# Minibinder variants against a Kingella acetyltransferase

The target was a GNAT family acetyltransferase from Kingella.

Target sequence: MQFIPIPLFKQPHLRQYAQQLYQQAFAAEDRFPFWSLRLFSLRAAIRFDAIADKGNQPIGFVYLIRGEGLLFVLYFAVDAQCRSQGYGSRIIVALEQQYPSDTIVLDIRAPDAAAADALQRQKRLDFYLRNGFQIAPYQWVEEAERYAVLYKGNSFNPQSFATLLAKTTFNLVRPTLQAA

Starting binder sequence: GLEKEERVFFFLLKKTLKAYKEMGKLSPELEKMLNDHNAEMDKAVEKAFARMAKKGDKVDAEAMADIKGAVDREAKLAKKFLAEYRKWKKEQQ

Modelled complex:
């Protein structure tokens, strides 16, 4: 089954779908305001796409920031009705096919057996490992939180990742990457 | 373009993120300010995007004006909110 990316700015009726899924899939502390994501998606480096099947039914969405040879996946969500059907893995394959020259990069909360959400963190890590991601030897550190950086591609350059994020936010967000 | 407006927007958004992380724990007045702010911004951004969808993803002068207006309103609301939020945080100590 081939998936079709649909830019949200071209299909405003998919906004409600994406907004509801966004609120369901991500904790409040991990969310930018939804209107801000839409506004920033006007930049050429940013894609905010619903993902649809051939029947034009939305199955999820992606929020992608591209540059420096990287495809940074800021948000990736699959519809709850579509989970356990391999759609997440197939979307990753579709991203590789659409962006064959880019290393796919993302971050997840670092695994922590003592955390209240330890099981969810481990399941998310296991999902990406099964899909061919590798754990970069760096963590993103922000205040008291640690985020594992995962990549899929030939190599990961932490300076390129930091540069991409700084450019996207006009030097207001500079990730601190520590060797792990 | 939008470069200067985007920079101001990111600066103010970064400053308000701590408050967003405390949604549900803020005073009722502060939470109302955030909710009203989000509703206003949702409407402004939706208006701009509806105009762009009619013109096939081209950002024209009217869509640009809608976006600039939304960013200017966000800056005013964010400054007002941050003043009240800092005052509230001081009272929690």
């Amino acid at each position: 089954m081939q998936f079709i990316p649909i830019p949200l700015f071209k299909q405003p009726h998919l906004r409600q779908y994406a907004q509801q899924l966004y609120q369901q899939a991500f904790a409040a502390e991990d969310r930018f305001p939804f209107w801000s994501l839409r506004l920033f998606s006007l930049r050429a480096a940013i894609r905010f796409d619903a993902i649809a099947d051939k029947g034009n039914q939305p199955i999820g969405f992606v929020y992608l920031i591209r540059g420096e040879g990287l495809l940074f996946v800021l948000y990736f969500a699959v519809d709850a009705q579509c989970r356990s059907q391999g759609y997440g893995s197939r979307i990753i394959v579709a991203l590789e096919q659409q962006y064959p020259s880019d290393t796919i990069v993302l971050d997840i909360r670092a695994p922590d057996a003592a955390a209240a959400d330890a099981l969810q963190r481990q399941k998310r890590l296991d999902f990406y490992l099964r899909n061919g991601f590798q754990i970069a030897p760096y963590q993103w550190v922000e205040e008291a939180e640690r985020y594992a950086v995962l990549y899929k591609g030939n190599s990961f350059n932490p300076q390129s990742f930091a540069t991409l994020l700084a450019k996207t936010t006009f030097n207001l967000v500079r990730p601190t990457l520590q060797a792990a | 373009g939008l470069e200067k407006e985007e920079r101001v927007f990111f600066f103010l958004l970064k400053k308000t993120l701590k408050a967003y992380k405390e949604m549900g724990k803020l005073s009722p007045e502060l939470e109302k300010m955030l909710n009203d702010h989000n509703a206003e911004m949702d409407k402004a951004v939706e208006k701009a995007f509806a105009r762009m969808a009619k013109k096939g993803d081209k950002v024209d002068a009217e869509a640009m004006a809608d976006i600039k207006g939304a960013v200017d309103r966000e800056a005013k609301l964010a400054k007002k909110f941050l003043a009240e939020y800092r005052k509230w945080k001081k009272e929690q100590q």

All structures and binding effects described here were computed, and only experiments could confirm them.

## 1. M41D

M41D, in binder helix 2, was expected to hurt badly and was dropped. Methionine had rested against target W35, whereas the aspartate design could not be placed reliably on the target. A short, charged side chain was probably a poor replacement for a nonpolar one beside the indole ring.

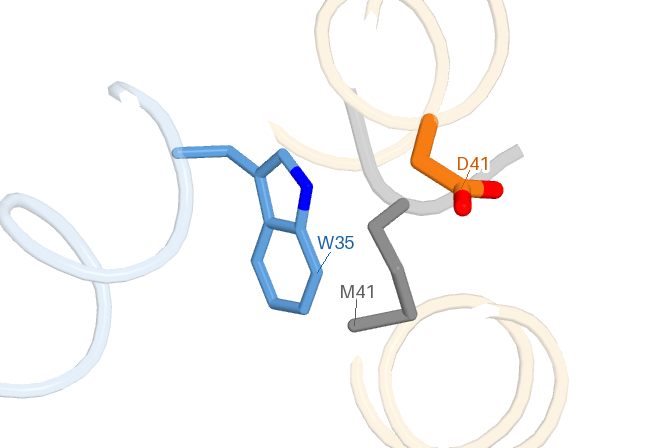
M41D beside target W35, with the old side chain in gray, the new one in orange and the target in blue. Each close-up shows one of several predicted models, with close polar atoms joined by dashes; the text follows the consensus of the predictions, so the two can differ.

## 2. E6N

Little change was expected from E6N in helix 1, so the starting sequence remained the working design. Glutamate had lain against target R43 and F170, while asparagine held no steady contact. This suggested that the glutamate had contributed little net benefit.

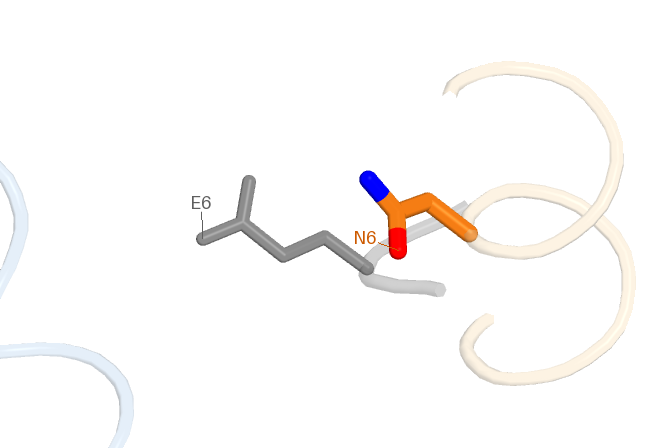
E6N, with the old binder laid onto the new pose and no target residue near enough to draw.

## 3. D57Y

The loop edit D57Y was expected neither to help nor to hurt, and was not kept. Aspartate had touched target F9, and the larger tyrosine reached target K10 as well. Covering more of that target helix brought no predicted advantage.

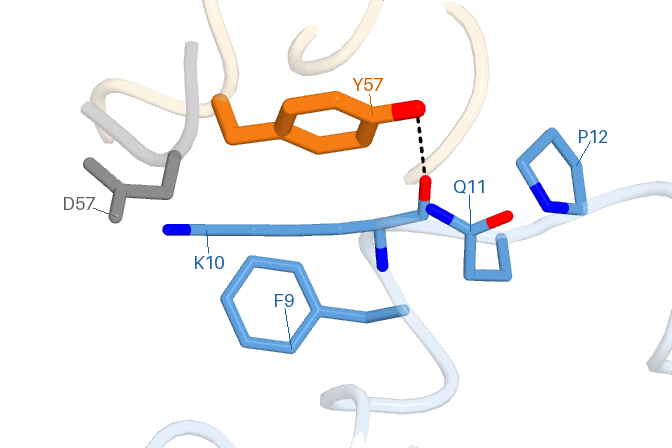
D57Y with target F9, K10, Q11 and P12.

## 4. K14M

K14M, in helix 1, was expected to make no real difference and was set aside. Lysine had hydrogen-bonded to the backbone of target L172. Methionine gave up that bond but lay against target F40, T169 and L172, perhaps an even trade of polar contact for nonpolar packing.

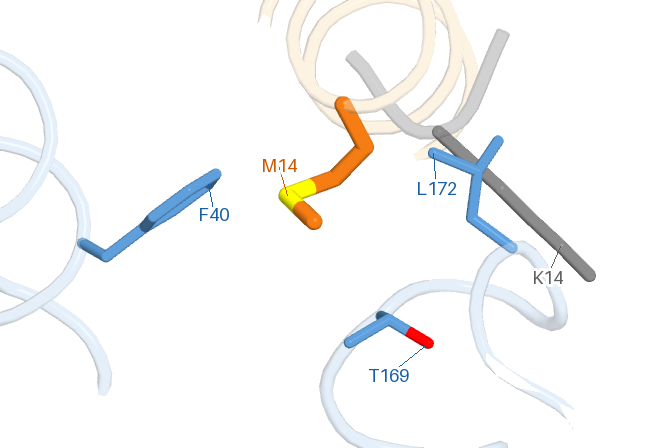
K14M with target F40, T169 and L172, the old binder laid onto the new pose.

## 5. E46D

E46D, in helix 2, was expected to help and entered the working design. Both acids formed salt bridges with target R15 and R38, so the charge pairing survived the shortening. Elsewhere, binder F9 and V45 gained contact with target L39 and binder L13 with target L172, while binder D42 eased away from target W35. The shorter acid may have let the helices settle more favorably against the target.

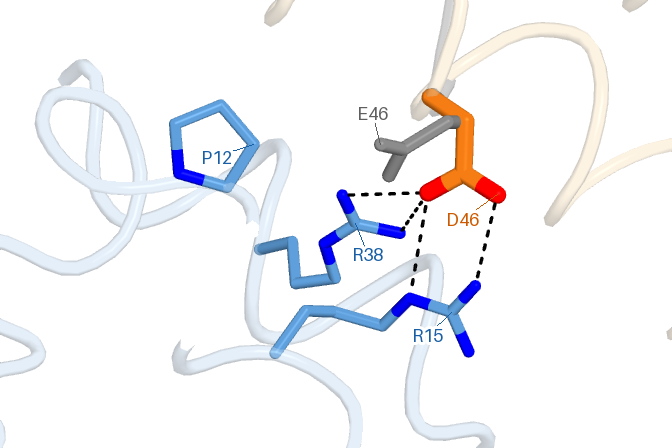
E46D with target P12, R15 and R38.

## 6. F9L

With F9L in binder helix 1, predicted binding stayed about level, and phenylalanine was retained. Leucine met the same target residues, W35, L39 and F40, although binder L13 lost touch with target L172. This hydrophobic patch apparently did not require an aromatic partner.

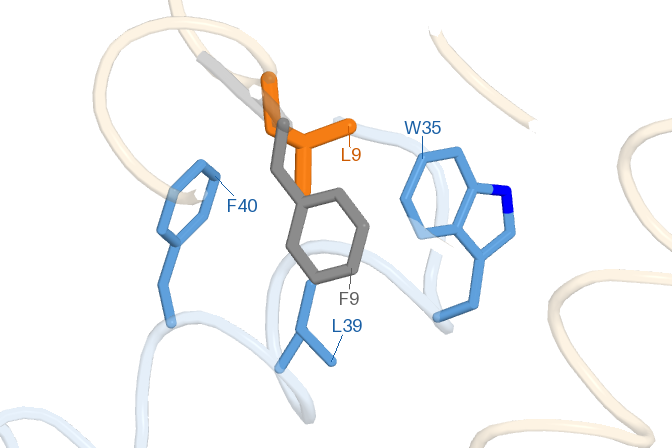
Binder F9L with target W35, L39 and F40.

## 7. L2P

L2P, at the start of helix 1, was expected to be neutral and was not carried forward. Leucine had only grazed target L42, and proline made no lasting contact. Proline usually disturbs a helix least in its first turn, which may explain the tolerance.

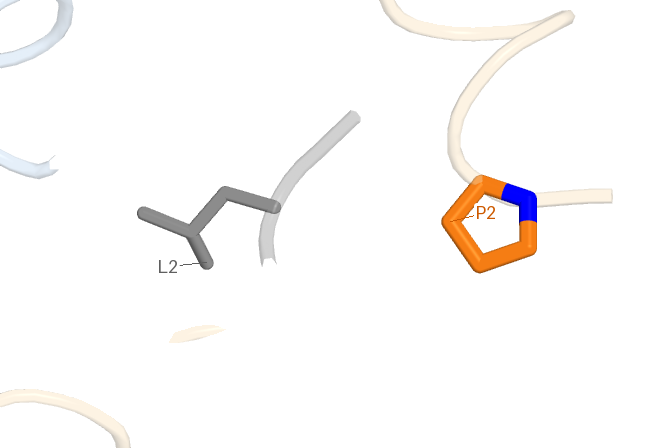
L2P, with the old binder overlaid on the new pose and no target residue close enough to show.

## 8. D42L

The helix 2 edit D42L was expected to hurt and was rejected. Aspartate had sat loosely by target Q19, F34, W35 and R38. Leucine pressed against target R15 and W35, but binder V45 lost target L39 and binder A53 lost target P12. Removing an acid near the target's arginines, or adding bulk that shifted the helix, may have outweighed the new packing.

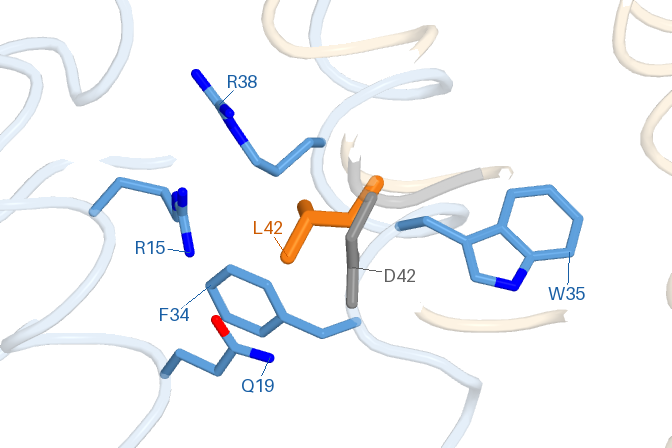
D42L with target R15, Q19, F34, W35 and R38.

## 9. L12R

No appreciable effect was expected from L12R in helix 1, and the working design stood. Neither side chain engaged the target steadily, which probably left room for a charge here.

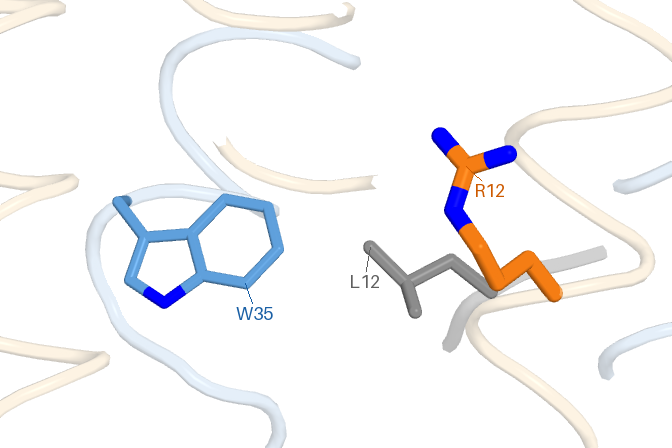
L12R with target W35.

## 10. F9I

F9I, in binder helix 1, left expected binding much as it was and was not adopted. Isoleucine preserved the contacts with target W35, L39 and F40, amid mixed gains and losses elsewhere. Like leucine, it seemed to supply enough nonpolar surface to replace the ring.

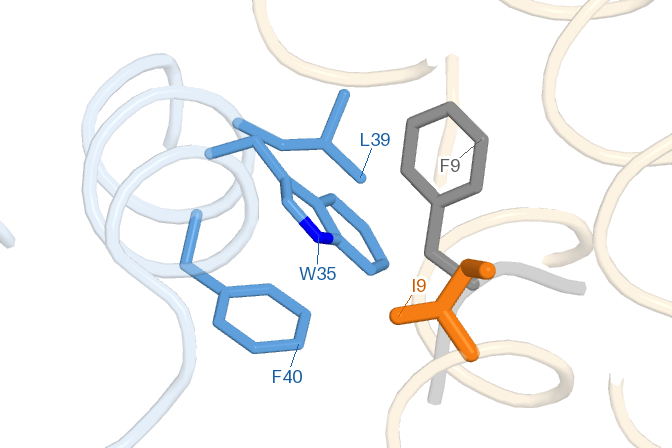
Binder F9I with target W35, L39 and F40.

## 11. E3V

Near the start of helix 1, E3V was expected to have little effect, so glutamate stayed. It had merely brushed target F170, and valine found no stable partner. In this design, the position seemed to have little to lose.

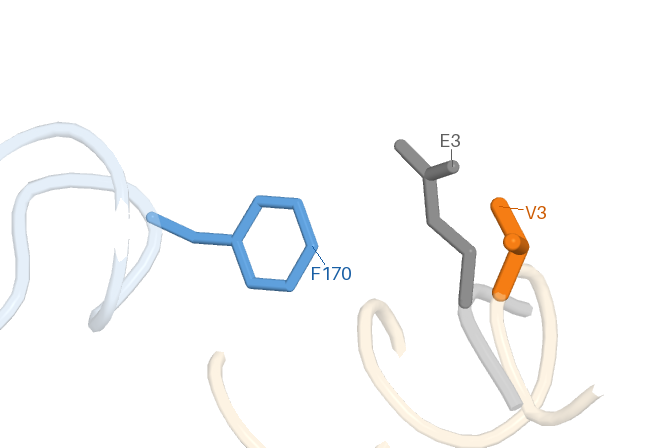
E3V with target F170.

## 12. F10H

F10H, in helix 1, was expected to leave binding about the same and was passed over. Phenylalanine had nestled among target F40, T169, F170 and L172. Histidine kept the F170 and L172 contacts and added a hydrogen bond to the F170 backbone, possibly offsetting the lost packing.

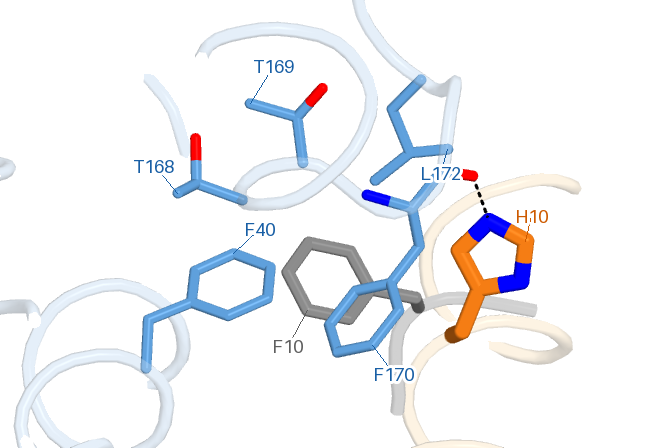
F10H with target F40, T168, T169, F170 and L172.

## 13. E6L

The helix 1 edit E6L was expected to help, and it joined E46D in the working design. Leucine retained glutamate's contacts with target R43 and F170 and added target L39 and F40. Binder E3 now formed a salt bridge with target R43, and binder R7 and F10 reached target L172 and V173, respectively, although binder L13 and K14 lost packing against L172.

Since asparagine had made no difference here, removing the charge alone was unlikely to explain the gain. A nonpolar side chain probably suited this largely hydrophobic patch, while E3 supplied an acid for the arginine.

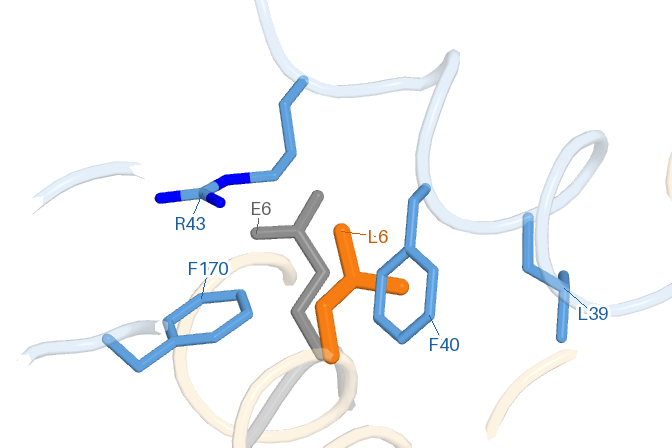
E6L with target L39, F40, R43 and F170.

## 14. E3V

Made alongside L6, E3V was expected to hurt severely and was discarded. Valine touched target F170 but could not replace the salt bridge to target R43. Binder F9 also lost target F40, binder F10 lost target V173, and binder K14 lost its hydrogen bond to the target L172 backbone. The contrast with design 11 suggested that E3 had become important once it was paired with R43 and position 6 was no longer acidic.

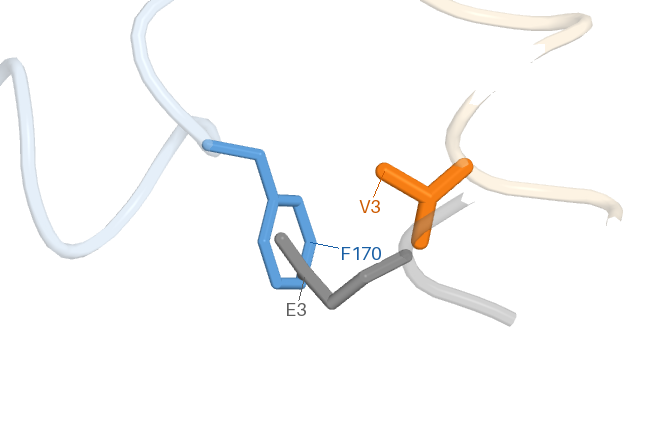
E3V with target F170, the old binder laid onto the new pose.

## 15. F9L

Repeated with L6 in place, binder F9L was expected to help and became part of the working design. Leucine again met target W35, L39 and F40, so its own contacts did not explain the gain. Farther along helix 1, binder F10 reached target F32, binder L17 reached target E29, and binder K14 exchanged its bond to the target L172 backbone for a salt bridge with target E142.

The same edit had been neutral in design 6. The smaller side chain may have allowed a better fit only with another leucine about a helical turn away.

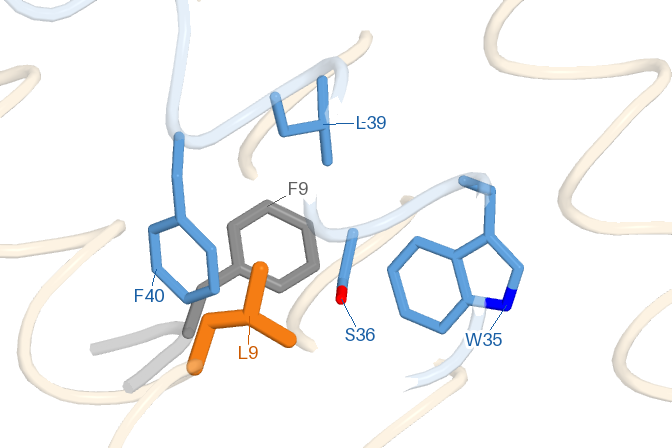
Binder F9L with target W35, S36, L39 and F40.

## 16. N38E

Neither help nor harm was expected from N38E in helix 2, and it was left out. Asparagine had lain against target W35 and hydrogen-bonded to it, whereas glutamate only skimmed that area. Binder L13 gained contact with W35, which may have compensated.

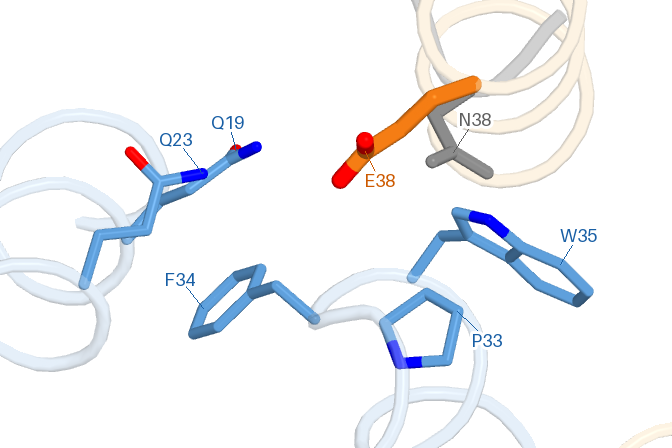
N38E with target Q19, Q23, P33, F34 and W35.

## 17. R7K

R7K, in helix 1, was expected to change little, and arginine was kept. Lysine still lay along target F170 and L172 but lacked arginine's hydrogen bond to the F170 backbone. That bond appeared dispensable while a long side chain covered the loop.

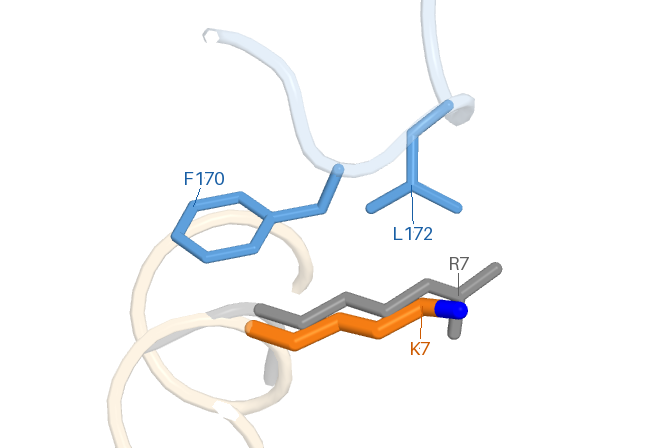
R7K with target F170 and L172.

## The resulting design

The best overall was design 15, carrying E6L, F9L and E46D. It was predicted to bind far better than the start, with a confidently modelled interface.

Final binder sequence: GLEKELRVLFFLLKKTLKAYKEMGKLSPELEKMLNDHNAEMDKAVDKAFARMAKKGDKVDAEAMADIKGAVDREAKLAKKFLAEYRKWKKEQQ

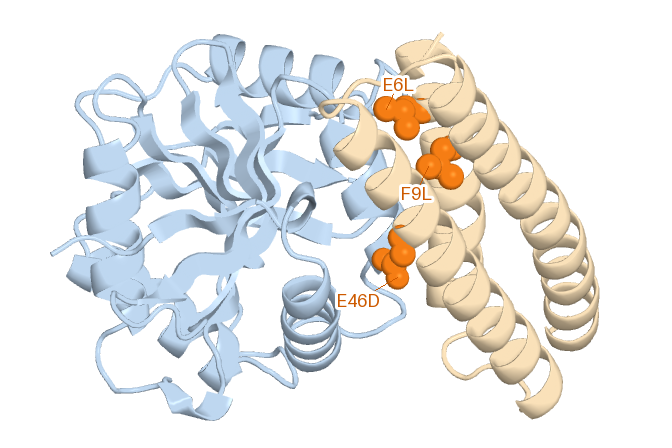
The whole final complex, with the target in pale blue, the binder in pale orange and the side chains that differ from the start as orange spheres.

## What this target wants from a binder

The predictions favored a nonpolar face on binder helix 1 against target W35, L39, F40 and the loop around F170. Leucine suited position 6 and, in its presence, position 9. Binder F10 and L13 extended this face, although histidine was tolerated at 10. On helix 2, binder M41 covered target W35, while the untested V45 and F49 lay against target R38 and L39.

Around this core, the predictions favored acids facing the target's arginines: glutamate at binder position 3 for R43, and aspartate at 46 for R15 and R38. Individual hydrogen bonds from binder positions 7, 14 and 38 seemed less important.

The edits to avoid were aspartate in place of nonpolar M41, leucine in place of the small acid at 42, and valine at 3 once position 6 was leucine. The preferences at binder positions 3 and 9 emerged only with L6, so the predictions favored choosing these neighbors together.